# Mutating a minibinder against an IrrE N-terminal-like protein

The target is an IrrE N-terminal-like domain-containing protein from Candidatus Azambacteria.

Target sequence (possibly a single domain): MPREKRDRKLSSGDWLVNWFFRRCIQILRSEEWQIQMKPNLRLRHEGEQRSEVLCGMTDFGNNIIYLNPSRRKHPTSDDLAKTLVHELAHILFNSSEDDKFVSHRNIYQIEKIWDRFSENQRKALLSFIPKKYRQKK

Starting binder: MENLTPEELEKIENRSFLVLLKRMLKYGDGGGENAGYYRKADPEQARLMREIRRSFEEIEENEDDEEARERARRALVEYYQYYVKR

This is the structural model for those sequences.
Amino acid sequence: MPREKRDRKLSSGDWLVNWFFRRCIQILRSEEWQIQMKPNLRLRHEGEQRSEVLCGMTDFGNNIIYLNPSRRKHPTSDDLAKTLVHELAHILFNSSEDDKFVSHRNIYQIEKIWDRFSENQRKALLSFIPKKYRQKK
Amino acid sequence: MENLTPEELEKIENRSFLVLLKRMLKYGDGGGENAGYYRKADPEQARLMREIRRSFEEIEENEDDEEARERARRALVEYYQYYVKR
């Protein structure tokens, strides 16, 4: 893609939103991380009999972003992309279970940035989800 | 401030950005640097936020602008020390 002035189709009116968007795209284009669609993505909490079914998970050990394609967890493709942004925030801010500075609560707050993206920014993020899982209703 | 590895610097910078993003989601328009409706930014915080924004806009115009990169780094580290770290 040619480098030219800021593509207005891929930007919003806020520089911080645009910064975050570009960092997400940078991670995705780097090919350092893989996206894997994993139905029935589960996490068993220590001491609990039942595991929890998750929407997504970031595996820092293997550089994998897991997304649960279940329609119950993700009724629309936008919900999947929103979960992808959530996991990218974990990567960008280096949030793991052992990093108490960047808690899950902070990442859920950042997830709301999805509402600030332009339509074209959202479409660009959606393009990184495999096509067979990109079904709008 | 100056004995940090590249990895430690990146973590500090990204933590500053996390705080800035949270401010933007709460106050709008670049984290409230120019918001006249909310009394959350002080003059020094607003100055740092503007310096960070301007530096990244300059980097966007010329990715090889090492002076702009250094200005951004210093401003993000300063922001961390006074408004993030406590």

All structures and binding outcomes here are computed predictions, and none was measured in an experiment.

## Mutant 1

With p.Phe17Met + p.Met24Ile + p.Asp29Pro, predicted binding is about the same, so the starting design remains the running best. Met17 covers the same target residues as the phenylalanine: Trp15, Leu16 and Trp19. Pro29 removes a negative charge near target Asp14, while Ile24 trades target Val17 and Ile113 for Asp14. A gain and a loss may be cancelling.

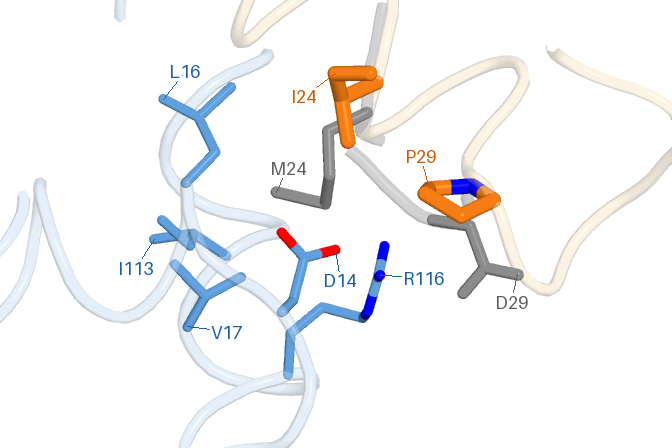
p.Met24Ile + p.Asp29Pro, with old side chains gray, new ones orange, and target residues, including Asp14, Leu16 and Ile113, blue. In every panel, a dashed line is a polar contact in that particular model; the discussion ignores those that don't recur across predictions.

## Mutant 2

Predicted binding is far weaker for p.Leu18Val + p.Glu60Lys + p.Val84Met, which is discarded. No reliable binding arrangement emerges, so only the old contacts offer clues. Binder Leu18 and Val84 rest on hydrophobic target residues, and Glu60 pairs with target Arg6 and Arg22. Lysine could be repelled by those arginines, but no single mutation can be blamed.

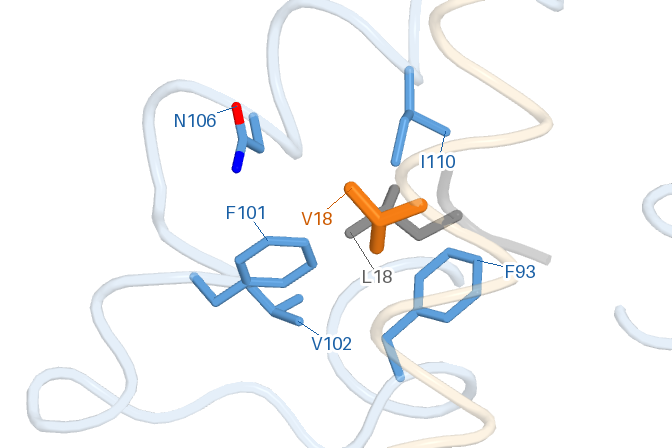
p.Leu18Val with target Phe93, Val102 and Ile110.

## Mutant 3

On its own, p.Lys22Leu makes predicted binding stronger and gives a new running best. The lysine's hydrogen bond to target Asn106 gives way to leucine packing against Asn106 and Ile110, suggesting that this spot suits a nonpolar side chain. Elsewhere, binder Val19 picks up target Phe101, and binder Leu25 leaves target Lys112.

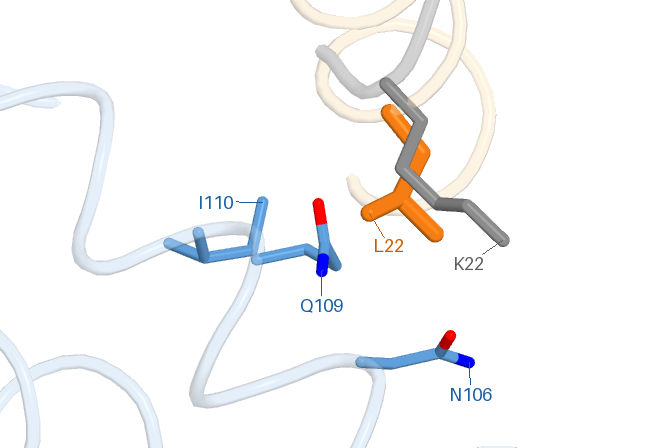
p.Lys22Leu with target Asn106, Gln109 and Ile110.

## Mutant 4

Adding p.Phe17Met + p.Leu25Val + p.Asp29Pro strengthens predicted binding, and all three carry forward. Val25 keeps target Ile113 but drops Ile110, Met17 drops target Leu16, and Pro29 only grazes the surface. Binder Met24 gains packing against target Arg116.

Met17 and Pro29 also appear in mutant 1, without a net benefit. The difference could lie in Val25, in retaining Met24, or in the Leu22 background.

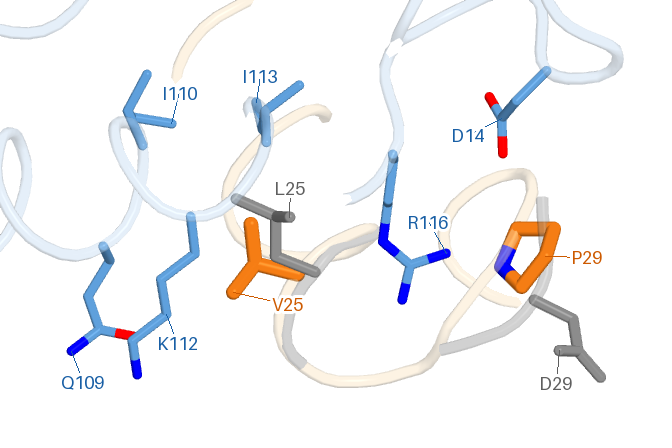
p.Leu25Val + p.Asp29Pro with target Asp14, Ile110, Ile113 and Arg116.

## Mutant 5

The set p.Asn14Trp + p.Arg15Ile + p.Leu18Tyr is predicted to bind much more weakly and is dropped. Trp14 still meets target Phe93 but forfeits the asparagine's hydrogen bonds to target Arg23 and the Leu92 backbone. Ile15 loses target Phe101, and binder Glu10 loses its salt bridge to Arg23. Tyr18 adds hydrogen bonds to target Asn106 and the Phe101 backbone, which apparently do not compensate.

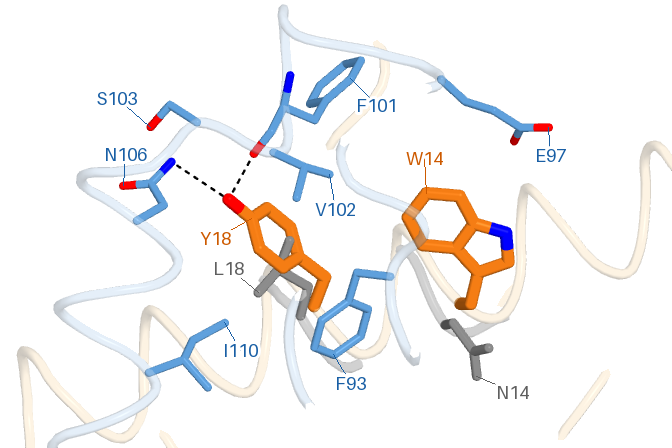
p.Leu18Tyr + p.Asn14Trp with target Phe93, Phe101 and Asn106.

## Mutant 6

Modelled binding weakens sharply with p.Leu20Ala + p.Leu21Ile + p.Gln81Leu, so the running best stands. Binder Leu21 sits amid hydrophobic target side chains, and isoleucine loses Phe93 and Ile113 from that cluster. Branching closer to the backbone may fit poorly here, though the mutation is not tested alone. Ala20 rests against target Leu16, and binder position 81 has no lasting contact either way.

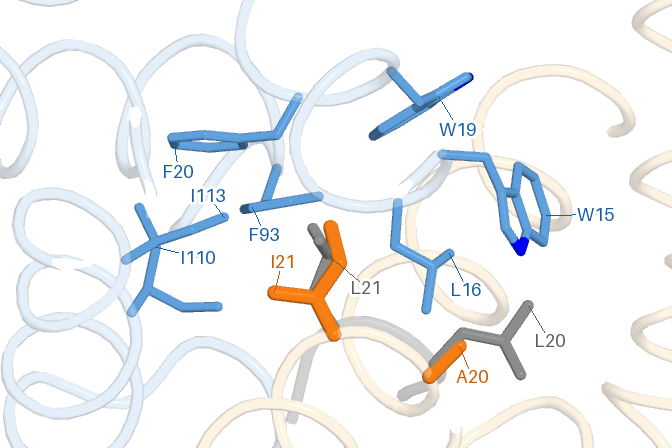
p.Leu21Ile + p.Leu20Ala with target Leu16, Phe20, Phe93 and Ile113.

## Mutant 7

For p.Leu18Phe + p.Leu21Met + p.Ile59Phe, the prediction is weaker binding, and nothing is kept. Phe18 extends to target Asn106 and Ile107, Met21 retains the leucine's partners, and Phe59 stays off the interface. These contacts do not explain the decline, but they show that touching more residues need not help.

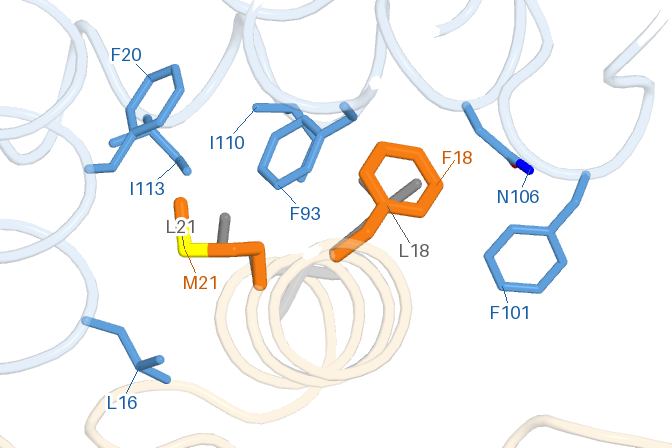
p.Leu21Met + p.Leu18Phe with target Phe20, Phe93, Asn106 and Ile110.

## Mutant 8

Introducing p.Leu22Ala + p.Arg53Gly + p.Glu63Lys weakens predicted binding, so this mutant is set aside. Ala22 merely brushes target Ile110, where leucine lies against Asn106, Gln109 and Ile110. Gly53 gives up most of the contact with target Trp15, and glycine can also destabilize a helix. Lys63 loses a salt bridge to target Arg22. Any of these could contribute.

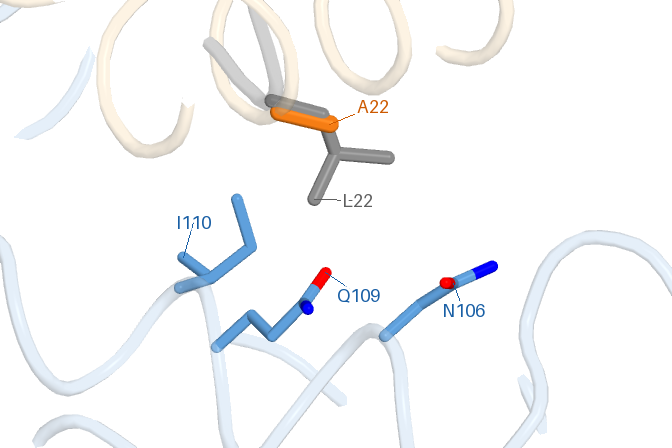
p.Leu22Ala with target Asn106, Gln109 and Ile110.

## Mutant 9

With p.Leu18Ala + p.Gly31Glu + p.Arg73Asp, predicted binding is stronger, making this the running best. Ala18 keeps target Phe93 but leaves Phe101, Val102 and Ile110, and neither Glu31 nor Asp73 engages the target consistently.

The new contacts lie elsewhere: binder Lys11 forms a salt bridge with target Asp99, and binder Glu13 packs against and hydrogen-bonds to target Trp19. Meanwhile, binder Leu21 loses Trp19, and binder Gly30 loses its backbone hydrogen bond to target Asp14. Alanine may let the first helix settle differently, although its effect is not isolated.

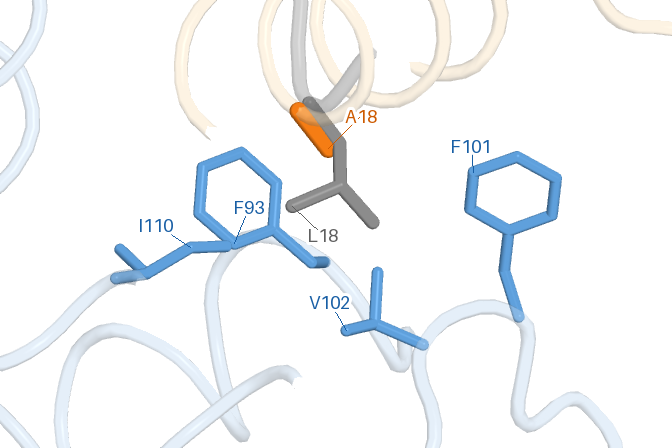
p.Leu18Ala with target Phe93, Phe101, Val102 and Ile110.

## Mutant 10

The combination p.Lys11His + p.Glu13Lys + p.Val25Glu yields weaker predicted binding and is rejected. His11 replaces the salt bridge to target Asp99 with a hydrogen bond, and Lys13 loses target Trp19. Glu25 gains a salt bridge to target Arg116 but puts a charge against hydrophobic Ile113. Binder Asn14, Leu20 and Leu21 also shed contacts, so the losses plausibly outweigh the gains.

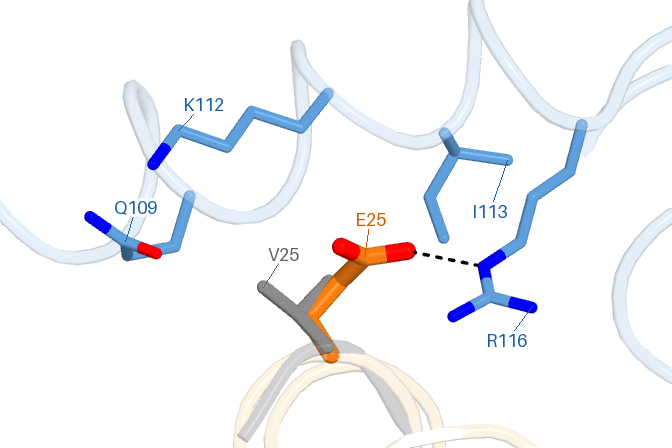
p.Val25Glu with target Lys112, Ile113 and Arg116.

## Mutant 11

Predicted binding hardly moves with p.Tyr37Leu, and the tyrosine stays. Leucine in this binder loop cannot hydrogen-bond to target Trp15 and only skims it and Leu16, suggesting that the bond is dispensable.

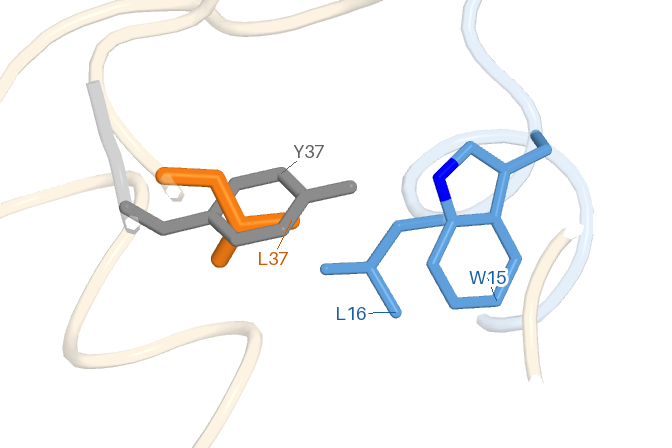
p.Tyr37Leu with target Trp15 and Leu16.

## Mutant 12

The mutation p.Gly30Ala leaves predicted binding essentially unchanged and is not adopted. By now this loop glycine only grazes target Asp14, so little seems to be lost when alanine makes no regular contact.

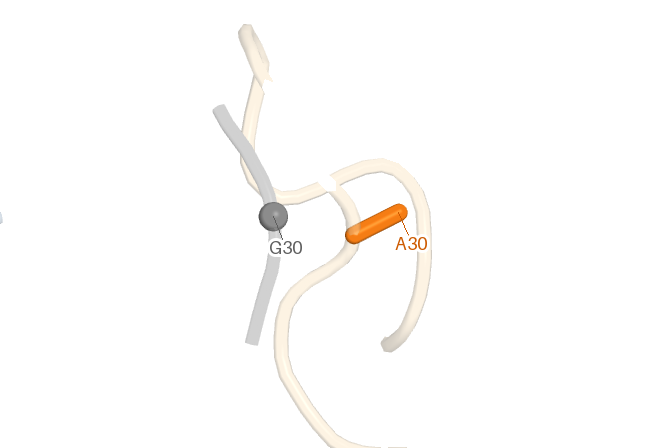
p.Gly30Ala, with no target residue near enough to draw.

## Mutant 13

For p.Met17Phe + p.Met24Ser + p.Pro43Ala, predicted binding is level with the running best, which stays. Ser24 loses packing against target Leu16, Val17, Ile113 and Arg116, but keeps the backbone hydrogen bond to Arg116 and adds one from its side chain. Phe17 regains target Leu16, perhaps offsetting the loss. Binder position 43 remains off the interface.

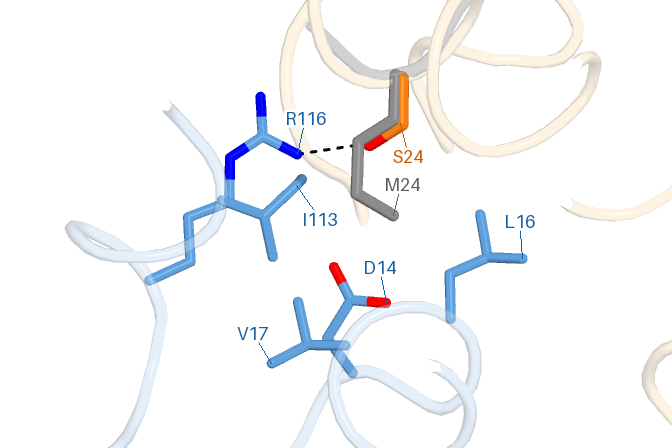
p.Met24Ser with target Leu16, Val17, Ile113 and Arg116.

## Mutant 14

Making p.Glu61Asp has no clear effect on predicted binding, so glutamate is retained. It has only a marginal contact with target Arg8, which the shorter aspartate loses at no apparent cost.

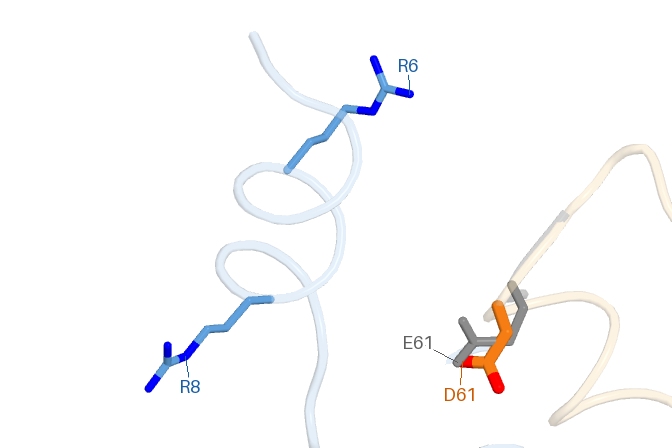
p.Glu61Asp with target Arg6 and Arg8.

## Mutant 15

After p.Glu63Arg, predicted binding is much as before, and the running best holds. The glutamate only brushes target Lys5 and Arg6, while arginine brings a like charge near target Arg22. Its position in a loop may make that repulsion easy to tolerate.

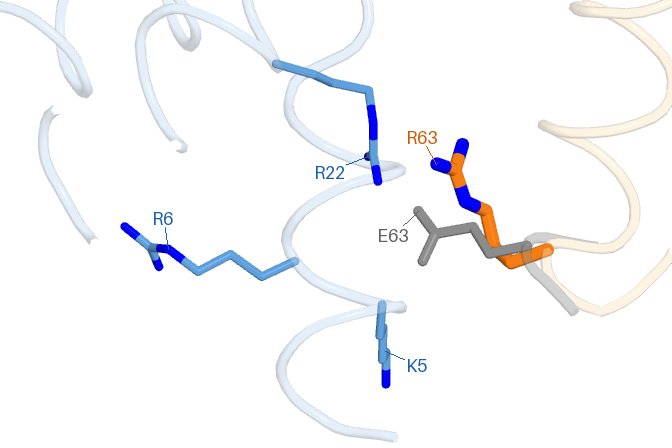
p.Glu63Arg with target Lys5, Arg6 and Arg22.

## Mutant 16

The set p.Asn14Glu + p.Glu61Tyr + p.Asp64Gln gives comparable predicted binding and is not carried forward. Glu14 gives up target Phe93 and the hydrogen bond to the Leu92 backbone, but forms a salt bridge with target Arg23. Gln64 loses a salt bridge to target Lys5, and Tyr61 finds no stable partner. The exchanges may roughly balance.

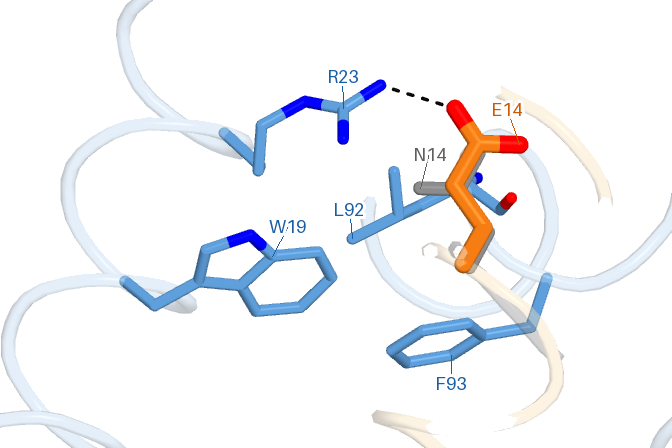
p.Asn14Glu with target Arg23, Leu92 and Phe93.

## The overall best design

Mutant 9 is the overall best, with a confidently modelled interface and far stronger predicted binding than the start. It carries p.Phe17Met + p.Leu18Ala + p.Lys22Leu + p.Leu25Val + p.Asp29Pro + p.Gly31Glu + p.Arg73Asp.

Final sequence: MENLTPEELEKIENRSMAVLLLRMVKYGPGEGENAGYYRKADPEQARLMREIRRSFEEIEENEDDEEARERADRALVEYYQYYVKR

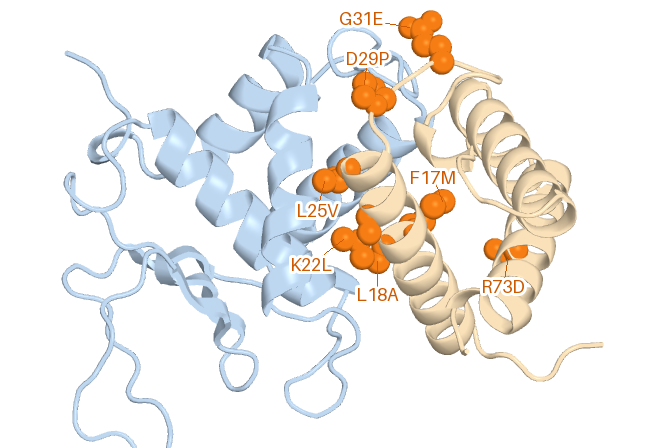
The final complex, with the target pale blue, the binder pale orange, and side chains that differ from the start as orange spheres.

## What this target wants from a binder

The predictions favor a first helix that lays a nonpolar face across target Trp15, Leu16, Trp19, Phe20, Phe93, Ile110 and Ile113. On the binder, that means leucine at 21 and 22, methionine or phenylalanine at 17, alanine at 18 and valine at 25. Leu22 has the cleanest evidence, as the only improvement tested alone. Met24 extends this face, though serine is tolerated alongside Phe17.

Around it, the favored design pairs binder Lys11 and Arg15 with target Asp99, Glu13 with target Trp19, Asn14 with the target Leu92 backbone, and Glu10 and Glu60 with target Arg23 and Arg22, respectively. The second helix covers target Trp15 using Ile52, Arg53, Phe56 and Glu57.

The predictions disfavor mutants with aromatics at binder positions 14 or 18, replacements for Leu21, alanine at 22, glutamate at 25, or lysine at 13 or 60, although each warning comes from combined mutations. Smaller is not automatically better at 18, since valine there belongs to a mutant with far weaker predicted binding. The single mutations tried at binder positions 30, 37, 61 and 63 make little predicted difference.